# Changing a minibinder against 8-oxo-dGTP diphosphatase

The target is 8-oxo-dGTP diphosphatase from Pseudomonadota.

Target sequence: MRFRKEIQALPRPDHLIREPAMKVIAVVAGVIEDDRGQVLIARRHADSHAGGFWEFPGGKLEPGESAEQALRRELQEELGIEIHGVEPVASFSHRYPDRVIRLQAFRVLDYSGEVRACEGQPLQWVAVDALNTVGLLPADAPVVDALSRSADRISRSR

Starting binder: MRRRRLGRYDIPADPEMDKIMLPFAFEYEAVRATGDARRLLAYADFLESFAERYLEGEPDLAFYYDLASYLIQQLRRIAAALQ

Structure prediction before any mutation:
């Protein structure tokens, strides 16, 4: 049986007993568009957590970073680009039993350099309306929803 | 760092489940590429059986259950659109 018996036997003051402190992980994701309005996704390395599945490029904030600072650092490290301005796309939370992922997604307004797989990760440019057909991480699905709702404003060539 | 190959979510990893789930990422793509509704539904049923047997009710594996559930949903949605 689980060692939870010892813990459950101890009196607790409230309905919050046995709950660990909820860990909050702040993350950023970048929506990078090519000149056709496709967006960039990256494949997670096969030997990593959730290897083989796709995600928007980005990562965790480091202590003391703003969201934009974290995104600039992550995109330089992962893709070799320098971003020049961002626009919020979505801000949402995704709950797991012991933590909440707080994700801020930004549209990259401009960048210099050429997109490269600086970590050897596969990259793919995908039309917004095809994003729901790739194997994305569930935490990124709300980014797709936000992009789909703004598709009329993205499609300037209609 | 934080530039662990684990990505940005710092979700507790289960190395054995990561090894098990890795082929699913590629099999999902291969099955979707067939454009065959029956194959999509059969693979969704496989993933559902896997999730029910190995992932459901395991709090430490909630991330993997969520991932499998998302893939099942997409396969069934795509298959319905093909029929």
């Amino acid at each position: 049986m689980r060692f939870r018996k010892e813990i459950q036997a101890l009196p607790r003051p409230d309905h919050l007993i046995r709950e660990p402190a909820m860990k909050v992980i702040a993350v950023v994701a970048g929506v990078i568009e090519d000149d056709r309005g496709q967006v960039l996704i990256a494949r997670r390395h096969a030997d990593s957590h959730a290897g083989g599945f796709w995600e928007f490029p980005g990562g965790k904030l480091e202590p003391g970073e703003s969201a934009e600072q974290a995104l600039r650092r992550e995109l330089q490290e992962e893709l070799g680009i320098e971003i020049h301005g961002v626009e919020p796309v979505a801000s949402f939370s995704h709950r797991y039993p012991d933590r909440v992922i707080r994700l801020q997604a930004f549209r990259v307004l401009d960048y210099s350099g050429e997109v490269r797989a600086c970590e050897g990760q596969p990259l793919q440019w995908v039309a917004v309306d095809a994003l729901n057909t790739v194997g994305l991480l569930p935490a990124d699905a709300p980014v797709v929803d936000a992009l789909s709702r703004s598709a009329d404003r993205i499609s300037r060539s209609r | 760092m934080r530039r662990r190959r684990l990505g940005r979510y710092d979700i507790p990893a289960d190395p054995e489940m990561d090894k098990i789930m890795l082929p699913f990422a590629f099999e999902y793509e291969a099955v979707r590429a067939t454009g065959d509704a029956r194959r999509l539904l059969a693979y969704a049923d496989f993933l559902e059986s896997f999730a029910e047997r190995y992932l459901e009710g395991e709090p430490d594996l909630a991330f993997y259950y969520d991932l499998a559930s998302y893939l099942i949903q997409q396969l069934r949605r795509i298959a319905a659109a093909l029929q």

All structures and binding outcomes here are computed, and none has been measured.

## Trial 1: A30R

Q: What does A30R do to affinity for the target?

A: It sharply lowers predicted affinity. The binder's Ala30, in helix 1, has no steady contact with the target, and the arginine variant yields no reliable bound structure. No lost contact explains this, though a long, charged side chain may fit poorly here.

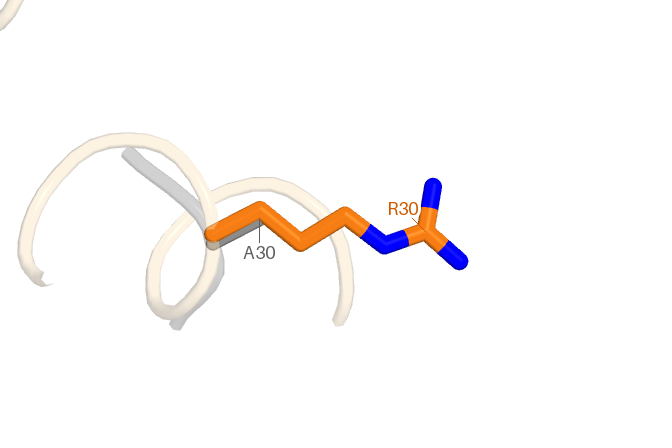
A30R laid onto the earlier pose, with the old side chain gray and the new one orange; target residues, blue in other close-ups, are too distant to draw. Here and below, any dashes link polar atoms that lie close in one sampled model; the text counts only contacts that most of the models share.

## Trial 2: L6E and D10E

Q: If the L6E and D10E variant were built, would it beat the running best at binding?

A: Probably not; it is predicted to fall far short. In the binder's opening loop, Leu6 rests against target His49 and makes a backbone hydrogen bond to target Arg44. Binder Asp10 meets the target's Ile25, Lys60 and Arg99, forming a salt bridge with the lysine. With glutamate at both positions, the binder cannot be placed with confidence, and neither change can be singled out.

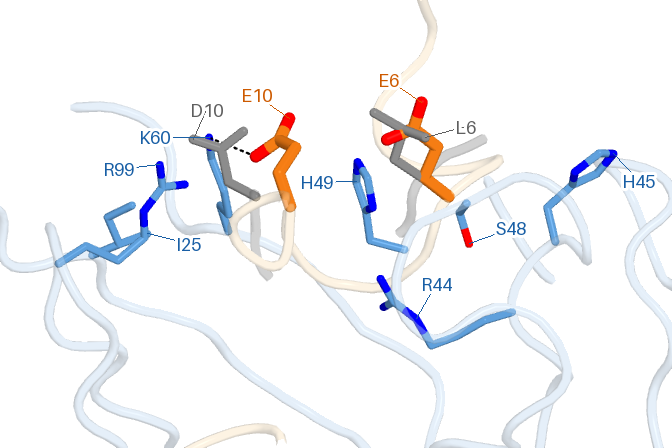
L6E and D10E, with target residues including Ile25, Arg44, His49, Lys60 and Arg99.

## Trial 3: R32V

Q: Compared with the running best, does the R32V version bind better?

A: No, predicted binding declines steeply. Arg32, in the binder's helix 1, lies against target Thr133 and hydrogen-bonds to its backbone. Valine's side chain cannot make that bond, which may matter in this particular sequence, but there is no dependable model of the complex to check.

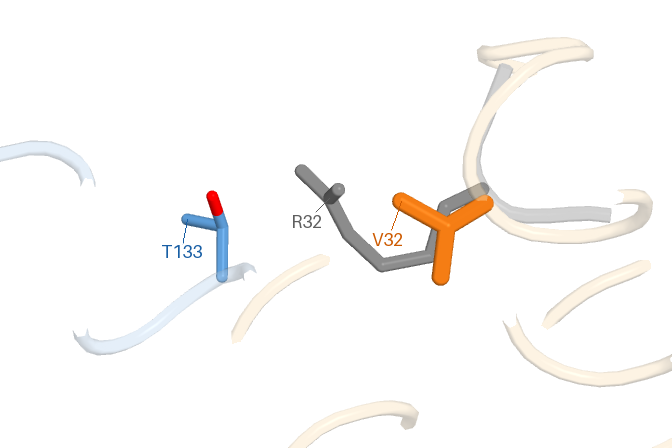
R32V laid onto the earlier pose, beside target Thr133.

## Trial 4: A13P

Q: Will the target be bound less tightly after A13P?

A: Yes, much less tightly, according to the prediction. Ala13, in the binder's loop, touches target His49. Proline restricts the backbone, but this variant's placement is too uncertain to show what causes the drop.

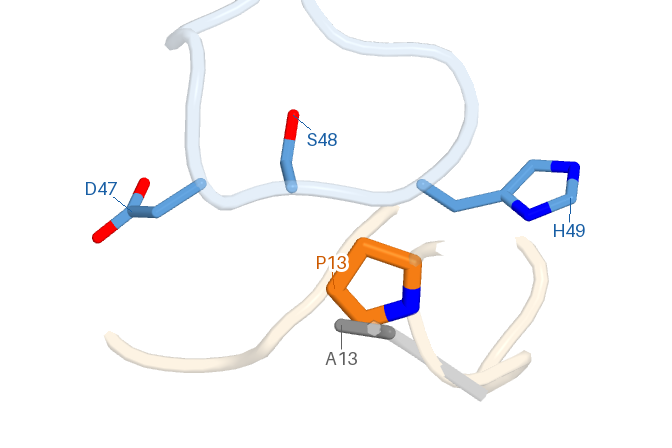
A13P near target Asp47, Ser48 and His49.

## Trial 5: L6D

Q: How does L6D change binding?

A: It badly erodes predicted binding. The binder loses the leucine that leans on target His49, and no convincing complex emerges. Both variants with an acid at position 6 fare poorly, suggesting that this spot prefers a nonpolar side chain to a negative charge.

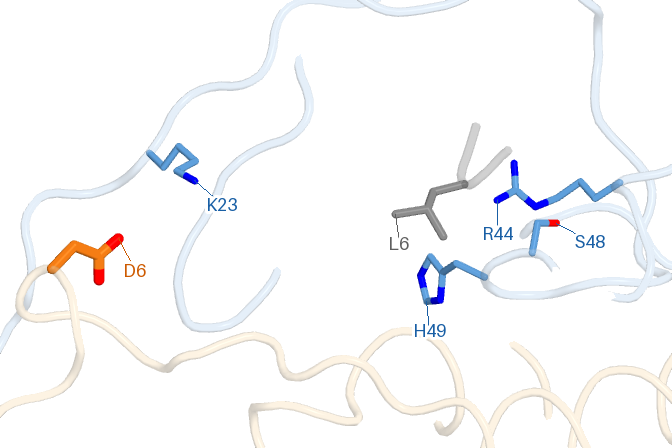
L6D laid onto the earlier pose, with target Lys23, Arg44, Ser48 and His49.

## Trial 6: A13P and Q74N

Q: What do A13P and Q74N together do to affinity?

A: They greatly raise predicted affinity, and this variant replaces the start as the running best. Binder Pro13 keeps alanine's contact with target His49. In the binder's helix 3, Gln74 sits against target Asn132, which the shorter Asn74 only grazes. Elsewhere, binder Asp66 gains contact with target Tyr96, while binder Arg32 loses its hydrogen bond to target Thr133.

Since A13P alone fares badly, Q74N makes the difference when Pro13 is present. Its effect without the proline is untested, and its lighter contact does not explain the gain.

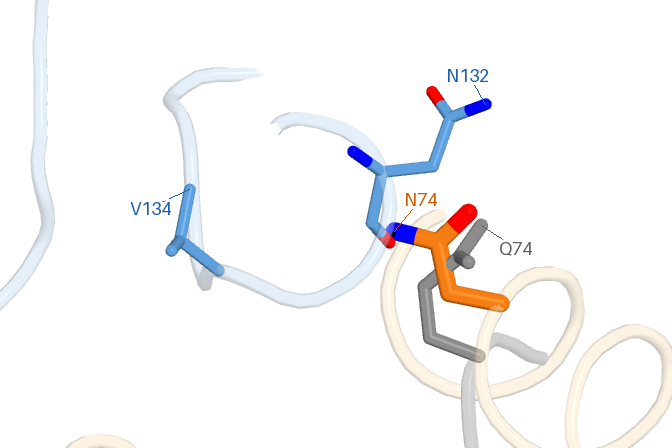
Q74N beside target Asn132 and Val134.

## Trial 7: M17H

Q: Would an M17H variant outdo the running best at binding the target?

A: Probably not; it is expected to be far weaker. Met17, in the binder's helix 1, makes no lasting target contact, and the histidine version has no trustworthy bound arrangement. Methionine might support the binder's own fold, but the interface offers no explanation.

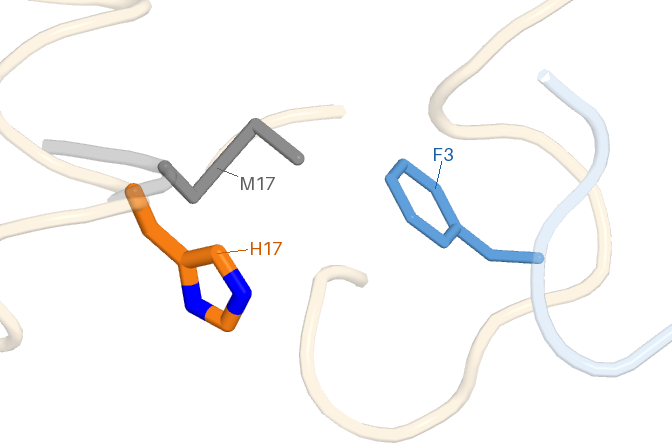
M17H with target Phe3.

## Trial 8: D10E and Y54F

Q: Does the version with D10E and Y54F improve on the running best?

A: No, computed binding drops heavily. Glutamate keeps the charge that binder Asp10 offers target Lys60, but adds a carbon to its reach. Y54F removes a hydroxyl from a helix 2 residue with no regular target contact. The complex is no longer modelled reliably. D10E now appears in two poor variants, though never alone, so it remains only a suspect.

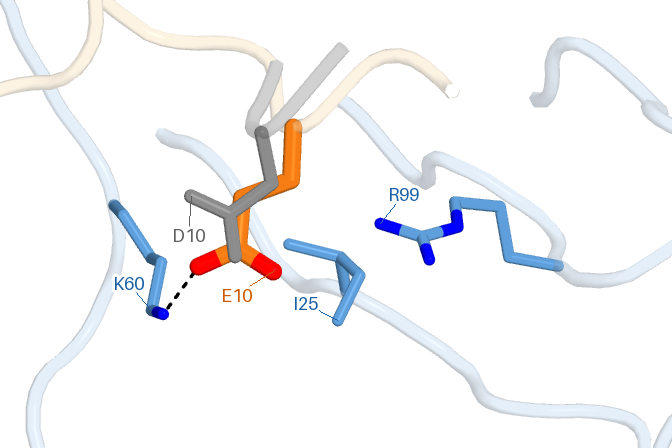
D10E among target Ile25, Lys60 and Arg99.

## Trial 9: I11S and F26R

Q: Will the target be held less tightly after I11S and F26R?

A: Yes, the predicted hold is far looser. In the binder's loop, Ile11 nestles against target His49 and Tyr96, whereas the small, polar serine only brushes that tyrosine. In helix 1, binder Phe26 lies against target Arg43, which the new arginine hardly reaches, perhaps because like charges repel. The binder shifts, and its Glu29 loses a salt bridge to that same Arg43. Either change, or both, could be responsible.

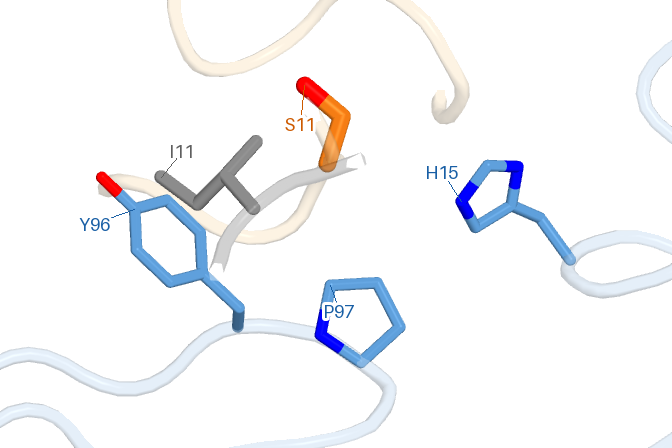
I11S, with the old binder laid onto the new pose, near target His15, Tyr96 and Pro97.

## Trial 10: I11Y and L55D

Q: Briefly, how do I11Y and L55D affect binding?

A: They weaken predicted binding by a wide margin. Binder Tyr11 still meets target His49 but trades target Tyr96 for Arg99, and binder Asp66 also lets go of that tyrosine. New salt bridges from binder Arg5 to target Glu74 and Glu78 do not compensate. Position 55, in the binder's helix 2, has no steady target contact before or after, but replacing leucine with a charge could unsettle the fold. The two effects cannot be separated.

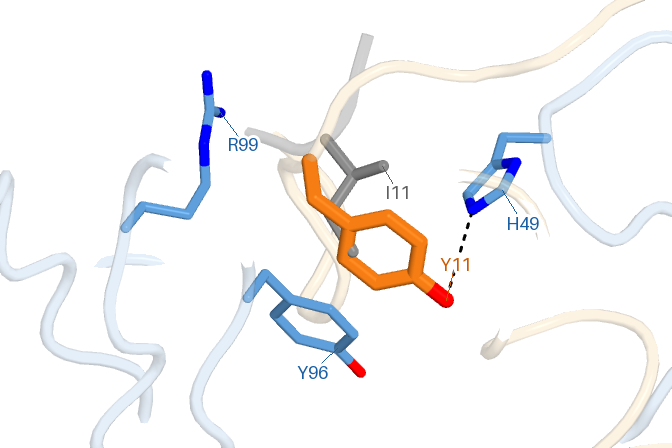
I11Y with target His49, Tyr96 and Arg99.

## Trial 11: R8H and P13W

Q: What happens to affinity with R8H and P13W?

A: Predicted affinity falls sharply. Arg8, in the binder's loop, forms salt bridges with target Glu55 and Asp140 and a hydrogen bond to the backbone of target Phe56. Histidine, shorter and mostly neutral, touches target Leu103 and hydrogen-bonds to Asp140, but makes neither bridge. Binder Trp13 keeps proline's contact with target His49, although the binder moves. Lost charge pairing is a plausible cause, but tryptophan's bulk may contribute.

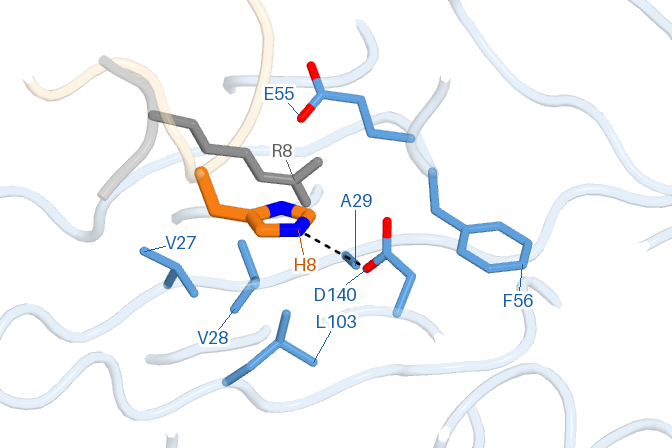
R8H with target residues including Val27, Glu55, Phe56, Leu103 and Asp140.

## Trial 12: G7P

Q: Assuming G7P were built, would it bind better than the running best?

A: Probably not; the prediction puts it far behind. Binder Gly7 skims target Arg44 and His49, and proline skims only the arginine. Nearby, binder Tyr9 loses its contacts with target Val27 and Asp140, and binder Ile11 parts from target His49, though new hydrogen bonds form elsewhere. Glycine may permit a loop shape that proline's ring prevents.

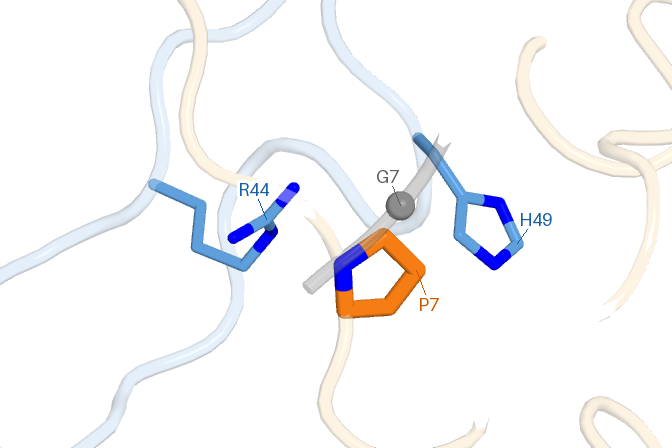
G7P, with the old binder laid onto the new pose, beside target Arg44 and His49.

## Trial 13: D10G and F26D

Q: Set against the running best, is binding improved by D10G and F26D?

A: No, predicted binding is about on a par, and neither change is kept. Binder Gly10 retains the backbone hydrogen bond to target Arg99 but gives up target Ile25 and Lys60. Binder Asp26 replaces phenylalanine's contact with target Arg43 with a salt bridge, while the binder shifts and its Glu29 loses its own bridge to that arginine. The changes may offset each other, or each may matter little.

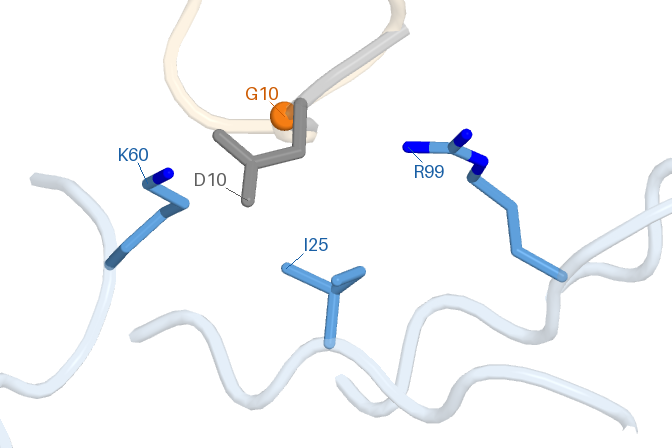
D10G near target Ile25, Lys60 and Arg99.

## Trial 14: R32V

Q: With Pro13 and Asn74 now in the binder, will R32V loosen its hold on the target?

A: No, the hold is predicted to tighten, making this the running best. Here binder Arg32 already lacks its hydrogen bond to target Thr133, and valine preserves the remaining contact. That may be why the change costs so much in trial 3 yet helps now. Binder Asp10 also gains a salt bridge with target Lys23, and binder Glu29 and Asn74 settle against target Val134 and Asn132, respectively. Binder Tyr9 loses its hydrogen bond to target Asp140, so that bond appears dispensable.

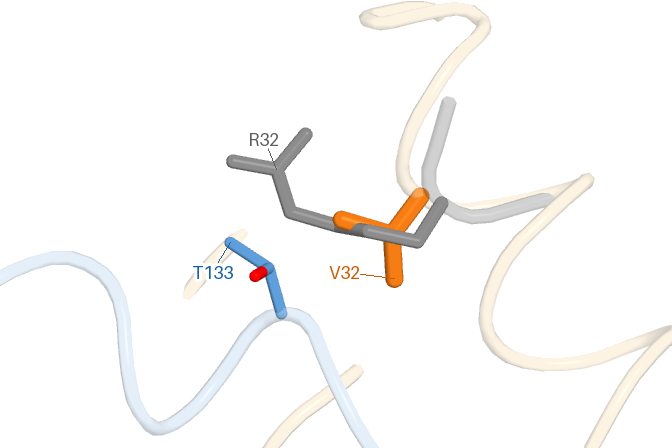
R32V beside target Thr133.

## Trial 15: I78V

Q: In short, how does I78V change binding?

A: It leaves predicted binding about as is, so isoleucine stays. Either side chain, in the binder's helix 3, rests on target Asn132, suggesting that isoleucine's extra carbon adds little.

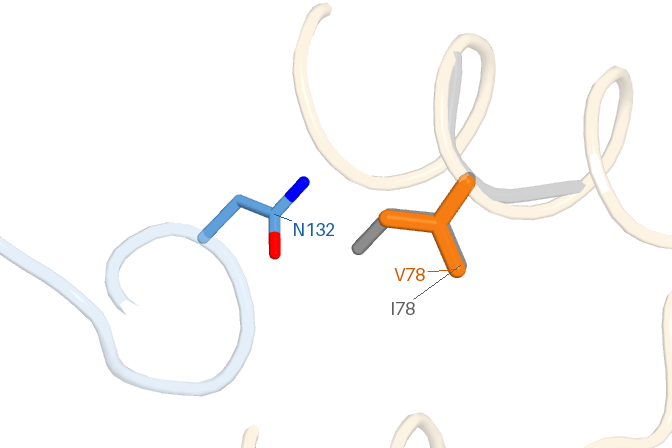
I78V beside target Asn132.

## What this target wants from a binder

The overall best design comes from trial 14. It carries A13P, R32V and Q74N, has a confidently modelled interface, and is predicted to bind far better than the start.

Its sequence: MRRRRLGRYDIPPDPEMDKIMLPFAFEYEAVVATGDARRLLAYADFLESFAERYLEGEPDLAFYYDLASYLIQNLRRIAAALQ

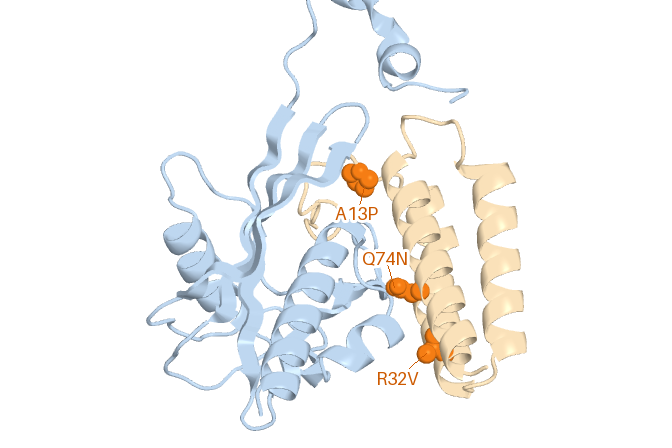
The whole final complex, with the target pale blue, the binder pale orange and side chains that differ from the start as orange spheres.

The predictions favor a binder loop with nonpolar Leu6, flexible Gly7, positive Arg8 pairing with target Glu55 and Asp140, and branched Ile11 against target His49 and Tyr96. Support for Arg8 and Ile11 comes only from paired changes. Binder Asp10 pairs with target Lys23 and Lys60, although glycine is tolerated there alongside F26D.

In the modelled helices, binder Phe26 and Glu29 meet target Arg43, Phe63 and Tyr64 of the binder cover target His49, and the binder's Leu67 and Leu71 lie on target Phe53. Binder Asp66 hydrogen-bonds to target His94 and Tyr96. Of these binder positions, only 26 is varied. Near target Asn132 and Thr133, the predictions favor compact Asn74 and Val32 in a binder that also carries Pro13, with either isoleucine or valine at 78.

They disfavor an acid at binder position 6, proline at 7, histidine at 17 and arginine at 30, and, less certainly, a positive charge facing target Arg43. They also disfavor making A13P or R32V alone in the starting binder: both appear in improved designs only in the company of Q74N.